# Fitting a nanobody to a DUF5017 protein

How do you cover a surface where carboxylates lie beside aromatic and aliphatic side chains? Acids need polar partners, while hydrocarbon favors burial away from water. This is the problem posed by our target, a DUF5017 domain-containing protein from Pinibacter. Every structure here, and every gain, loss or neutral effect, is a computed estimate rather than a measurement.

Target sequence: MKTKGLLFGLIAIVSTFTLGSCKKDNTPSNSFSYNSQSYETLYAFGAGESSGSASYTDVTFLSYNPTLSATTTKVSAGFIEFGSFPLAAGTYTYKAFDDPAFDATKNFADADFGINMNFKDGDYDDASGTQLNEADITSGTITVEKSGDVYTFTYNITYKTGTVSGRYNGKVTGL

Starting nanobody: DVQLQASGGGSVQAGGSLRLSCVASQNISSLPIMGWYRQVPGSQRERVALIKVVVTSYAGSVEGRFTISRDNAKNSIYLQMNNLKPEDSAVYYCRASGTQIYWGQGTQVTVSS

Folding the sequences together gives this model.
């Protein structure tokens, strides 16, 4: 479980980056880009609830599977919170939570991304790498599609420092 | 299933500090979302602080005063609450989320003027 033998995953990531030269025909479908760099997010986890008049669905996109032993030393991740449960398909546009026109059926206010953060023994250092925080969002769109138990998220979120564009297609563990 | 045990609540004067603890019955390091929520009677439960896999976020009303942390070796999360105000009085609940949402039982925090 706490094995060091999975350095293969790290080596494969480095080898793919070196061999792939990010301009090849086979662009990763489950990834996001920021400042012309792509970061894989092969796994997605979600949870949500409705409590009285409050509802939410949280979705996390990860560069690694946290249910498996891993020896990766860097991780990238995205987090999006929707104000509804169950999560409805549709297009959500950015509005600050305190905007009087905020409508959870049409808007999102919370999306965070971490890029190349140090990672050791299930712990990550969010003071390392690059952090993109919801307080810095200036605009954005997230489209959610659902077919059976398969989701497609397509997002384009502009922060003060740049734009995150990404996509995830697959099951979301927990939804 | 995961059982969460919250503790550390109590009564304190405004300006004081408390540290809440939440211990899980099993390994929670793989869970993507962990955090603290609070609820005043008659109101909706509200988020206080979340650890979201690779980022940490706080409600605006507590930012700079509260700190969430995690100790994976002890299967625990904590909420350090400094410079407490009467409006911080509530029942505090810990949460861990993965394929299901797990809640601890609440711990009461009461801040007097």

Numbering is sequential along each chain, not an antibody scheme. Each round changes the nanobody and is compared with the working design, the best so far.

## Round 1: I33Y and I101Y

I33Y in CDR1 and I101Y in CDR3 are together expected to reduce affinity. I33 rests against target D58 and F79, and I101 against target A47, G48, E49 and Y56. The rings may be too bulky, but the variant has no reliable pose to inspect.

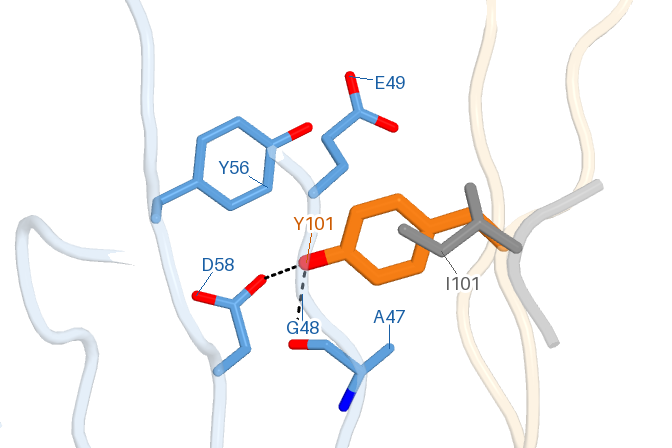
I101Y near target A47, G48, E49 and Y56, with the old side chain gray, the new one orange and target residues blue. These views use one predicted model apiece and draw its polar contacts as dashes; only those that persist from model to model count as bonds in the text.

## Round 2: V54T and I101R

With V54T in CDR2 and I101R, the nanobody is less likely to bind, by the model. Both put polarity where hydrocarbon was packed, in V54's case against target A77, G114 and M117. No dependable pose emerges, and neither change can be blamed alone.

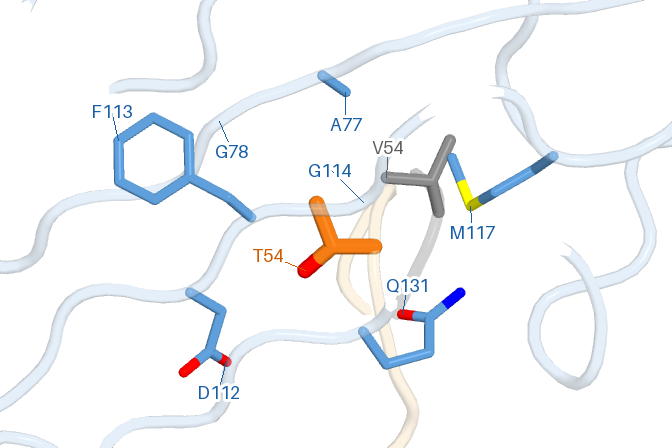
V54T near target A77, G114 and M117.

## Round 3: P32R, I51V, S97I and I101T

Combining P32R, I51V, S97I and I101T is predicted to diminish binding. P32 and I101 pack against the target, while I51 and S97 only graze it. The variant's placement is too uncertain to reveal a cause, so the starting design stays.

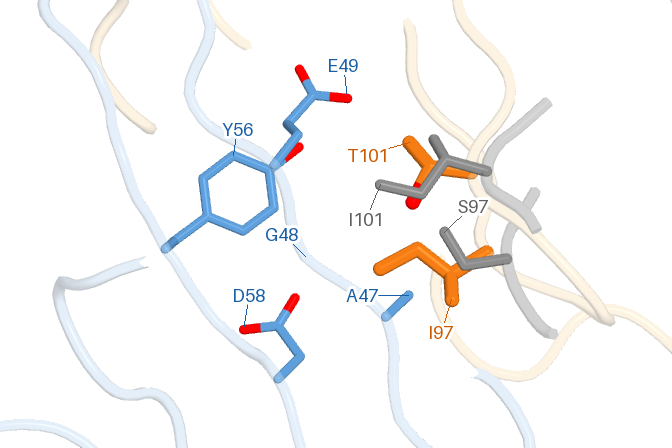
I101T and S97I near target A47, G48, E49 and Y56.

## Round 4: S30P

S30P in CDR1 is expected to enhance affinity greatly. Proline lies against target P66, as serine did, but restricts the backbone and may steady the loop. Elsewhere, binder T56 switches its hydrogen bond from target D126 to Y124, and binder T99 reaches target T173. The working design now carries P30.

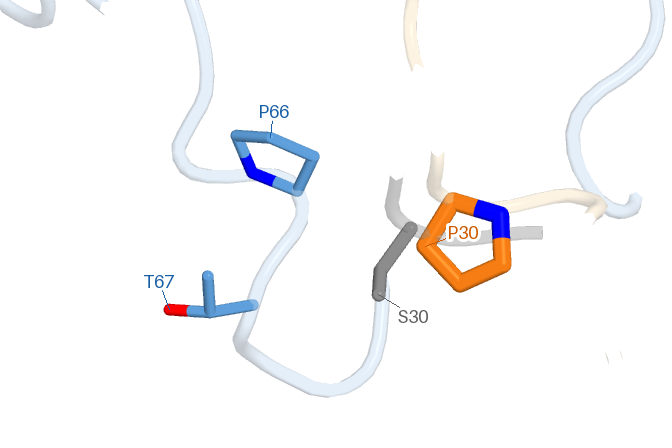
S30P beside target P66 and T67.

## Round 5: K52N

The model finds binding less likely with K52N in CDR2. Lysine packs on target F79 and forms salt bridges with D110, D112 and E134. Asparagine keeps F79 and hydrogen bonds to D112 in a shifted pose, but a neutral amide probably compensates this acidic cluster poorly.

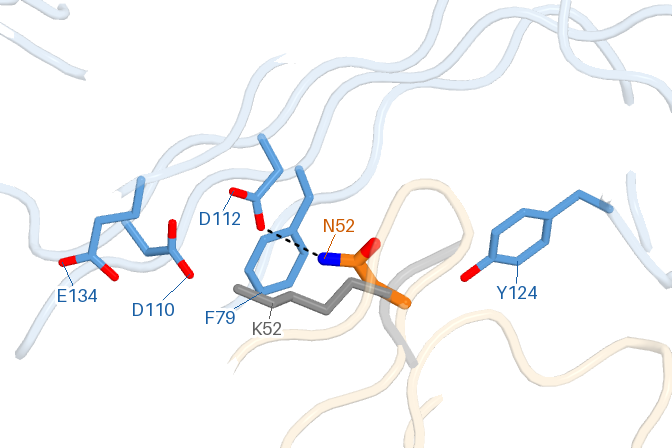
K52N among target F79, D110, D112 and E134.

## Round 6: V53W and T99Y

V53W in CDR2 with T99Y in CDR3 is predicted to diminish binding. Tryptophan extends valine's packing on target T60, L62 and A77 to G78, F79 and Y124. Tyrosine, however, only brushes target T173 and G174, where threonine packed. Added contact at one position does not guarantee a better interface.

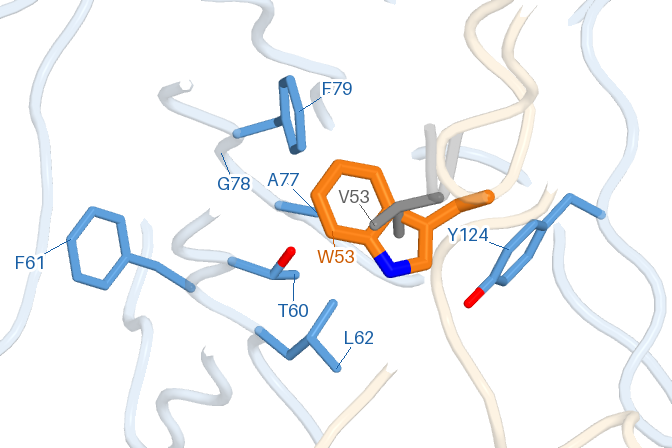
V53W against target T60, L62, A77, F79 and Y124.

## Round 7: S29G

Affinity is expected to fall with S29G in CDR1. Serine only skims target D121 and G122, yet without it the pose shifts and binder P30 leaves target P66. Glycine's flexibility may unsettle the loop.

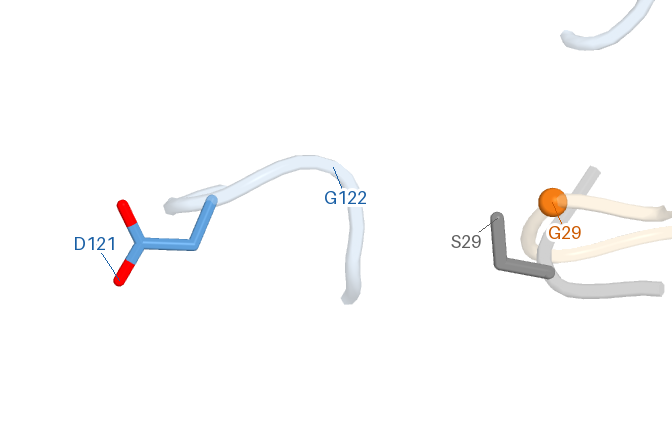
S29G near target D121 and G122.

## Round 8: K52L

K52L makes binding less likely, by the model. Leucine cannot form lysine's salt bridges and, in a shifted pose, lies against target G46, D58 and T60 instead. The charge seems to help position CDR2.

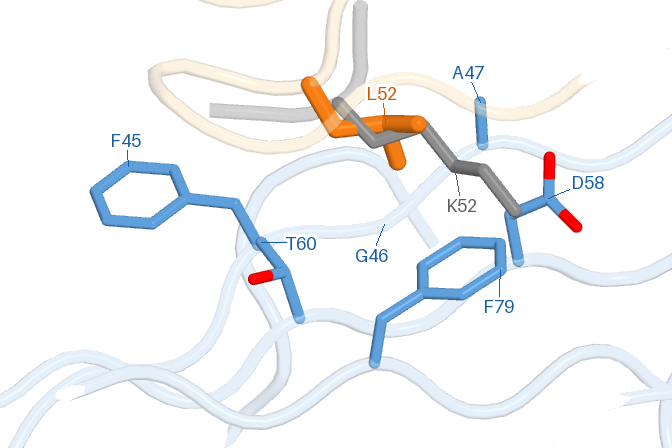
K52L near target G46, D58, T60 and F79, with the old binder laid onto the new pose.

## Round 9: S57G

S57G in CDR2 is predicted to diminish binding. Serine's faint contact with target E134 disappears, and binder V54 and T56 lose hydrogen bonds to target Q131 and Y124, respectively. A looser loop may be responsible.

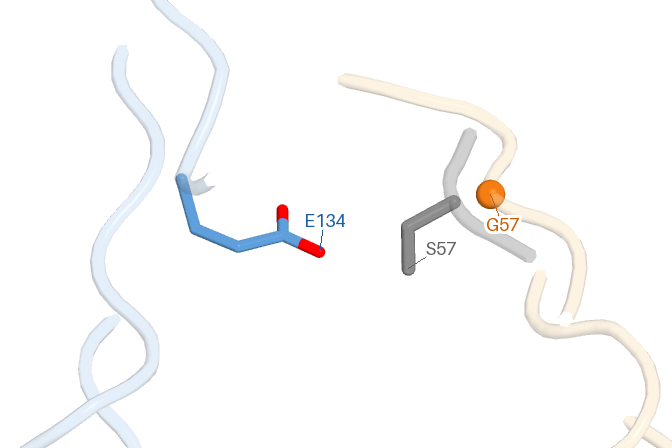
S57G near target E134.

## Round 10: P30G

P30G is expected to reduce affinity. Glycine gives up the packing on target P66, and the pose moves. Both lost contact and greater backbone freedom could contribute, so P30 stays.

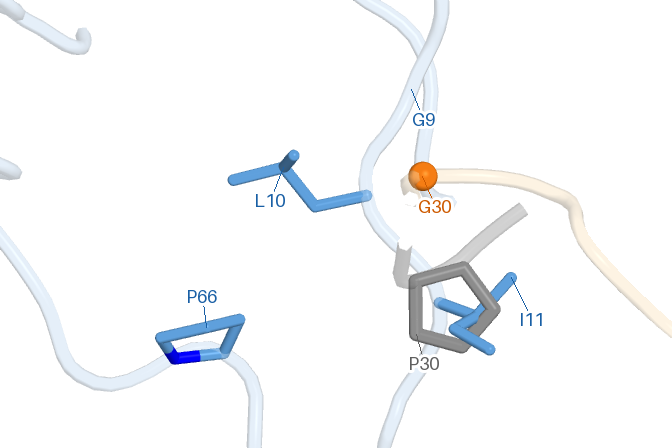
P30G with target G9, L10, I11 and P66.

## Round 11: S29G, P30Y, V55T and R95I

With S29G, P30Y, V55T and R95I, binding is far less likely, by the model. Y30 still meets target P66, and T55 hydrogen bonds to target D112. But R95I removes CDR3's salt bridge to target D58, and binder R47 loses its bridge to target D110 as the pose shifts. Lost charge pairing is plausible, though no change is isolated here.

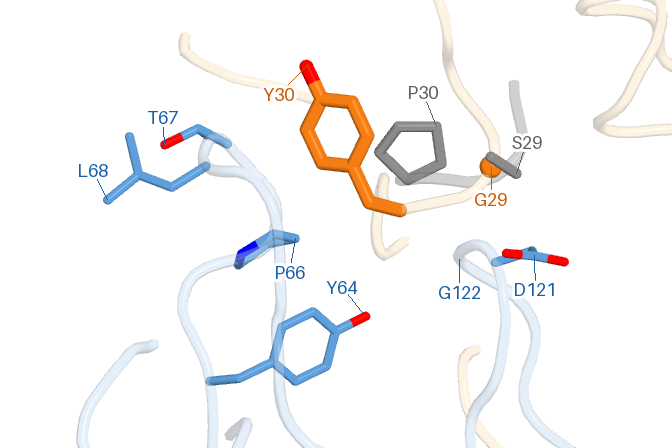
P30Y and S29G near target P66, D121 and G122.

## Round 12: T99I

T99I is predicted to diminish binding sharply. Isoleucine retains threonine's contacts with target T173 and G174 and adds F45, while some CDR2 contacts rearrange. These differences do not readily explain so large a drop.

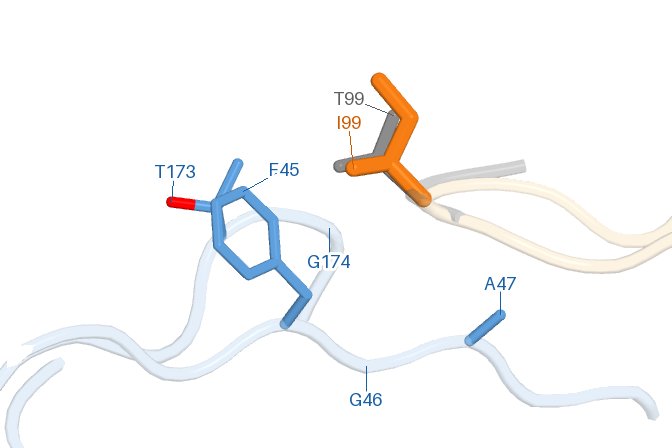
T99I beside target F45, T173 and G174.

## Round 13: P32L

P32L in CDR1 is expected to enhance affinity. Proline only brushes target T60, whereas leucine reaches the hydrophobic patch of target F45, L62 and P66. Covering it apparently outweighs the losses, which include binder R70's salt bridge to target D123. L32 joins the working design.

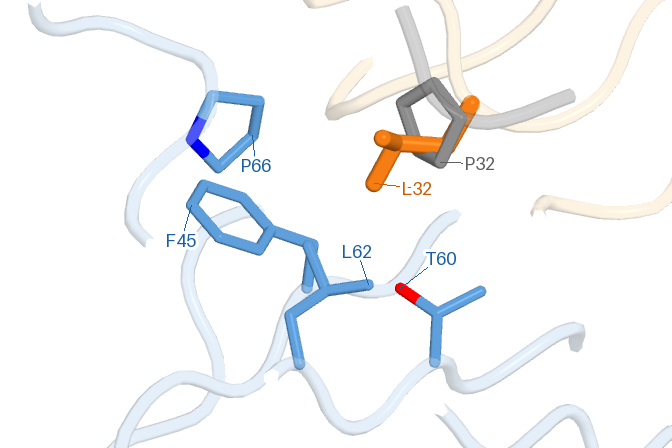
P32L against target F45, L62 and P66.

## Round 14: L32Y, K52A, S97M and T99G

The combination L32Y, K52A, S97M and T99G is much less likely to bind, by the model. It replaces the well-packed leucine, removes lysine's charge and strips the side chain facing target T173 and G174. No trustworthy pose results, so their separate effects are unknown.

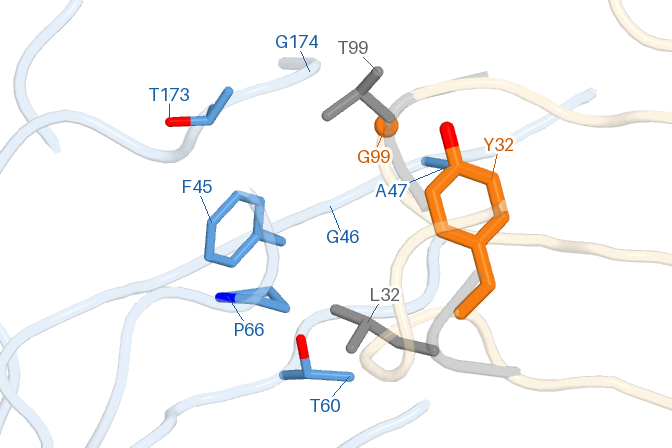
L32Y and T99G near target F45, P66, T173 and G174, with the variant laid onto the earlier design's pose.

## Round 15: I101L

Predicted binding diminishes with I101L. Both isomers touch target G48, E49 and Y56, so the contacts offer no explanation. Moving the branch away from the backbone may subtly alter the fit.

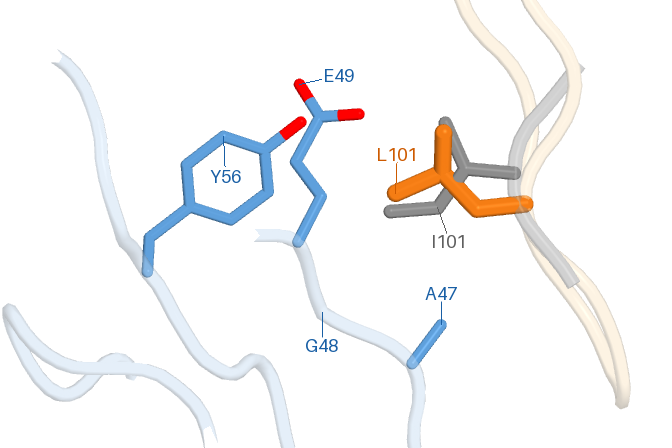
I101L against target G48, E49 and Y56.

## Round 16: V53T and I101V

Together, V53T and I101V are predicted to boost binding. T53 keeps target T60 and Y124 but leaves A77. The shorter V101 trades target Y56 for A47, and binder W103 gains a hydrogen bond to target E49. Either change could be responsible, and both carry forward.

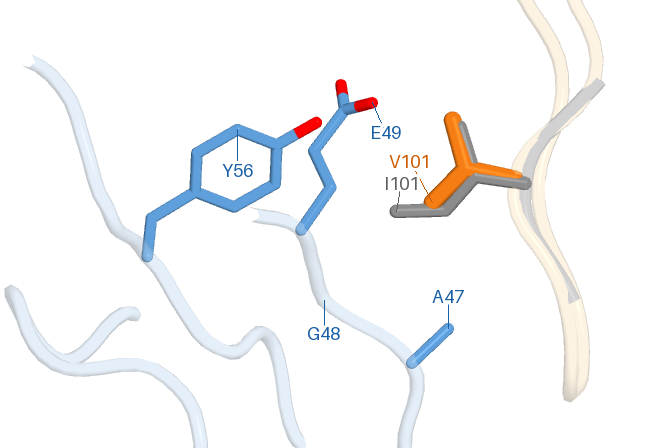
I101V near target A47, G48, E49 and Y56.

## Round 17: S29T, P30N, S57T and G98I

S29T, P30N, S57T and G98I make binding more likely, by the model. T29 packs on target D121, and N30 hydrogen bonds to the backbone of target P66, which proline cannot do. In CDR3, I98 covers target F45, which glycine hardly touched, while T57 stays peripheral. The credit belongs to the set, which enters the working design.

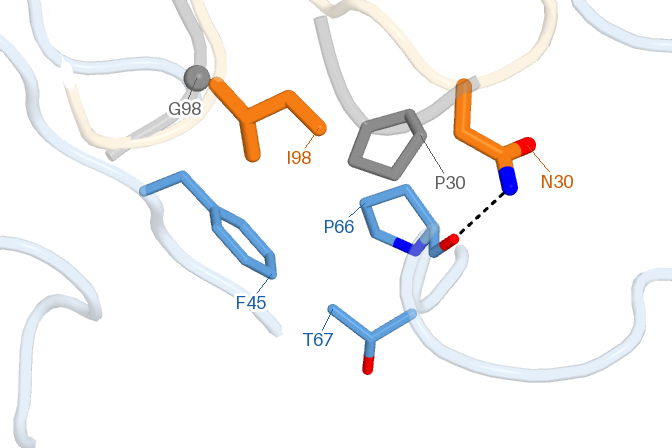
G98I and P30N beside target F45, P66 and T67.

## Round 18: K52I

K52I is expected to reduce affinity. Isoleucine packs on target T60 and F79 but forfeits the salt bridges to D110 and D112. As with leucine, hydrocarbon seems a poor substitute for charge, and K52 stays.

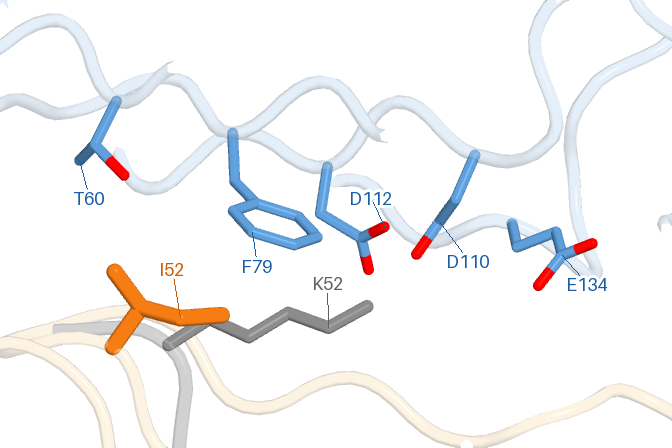
K52I among target T60, F79, D110 and D112.

## The resulting design

The best design comes from round 17 and carries S29T, S30N, P32L, V53T, S57T, G98I and I101V. It has a confidently modelled interface and is predicted to bind far better than the start.

Final nanobody: DVQLQASGGGSVQAGGSLRLSCVASQNITNLLIMGWYRQVPGSQRERVALIKTVVTTYAGSVEGRFTISRDNAKNSIYLQMNNLKPEDSAVYYCRASITQVYWGQGTQVTVSS

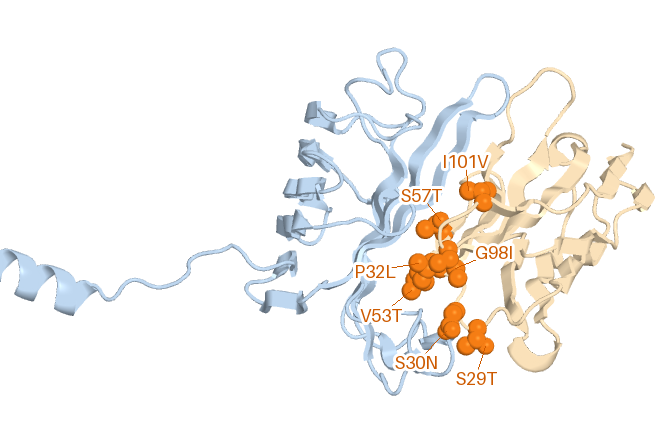
The final complex, with the target pale blue, the binder pale orange and side chains that differ from the start as orange spheres.

## What this target wants

The predictions favor positive charge facing the target's acids. Binder K52, paired with target D110 and D112, has the strongest support, since every neutral replacement fares worse. Binder R47 pairs with target D110 and E134, and R95 with target D58, though neither is tested alone.

They also favor aliphatic side chains on the hydrophobic patches: binder L32 and I98 around target F45, I33 on F79, and V54 among V75, M117, F119 and Y124. Compact, beta-branched residues suit binder positions 53 and 101, and threonine suits 99. At 30, proline helps, and so does a combination containing a hydrogen-bonding asparagine.

The modelled results argue against glycine at binder positions 29, 30 or 57, isoleucine at 99 and leucine at 101. Every variant adding an aromatic ring also fares worse, though always with other changes present.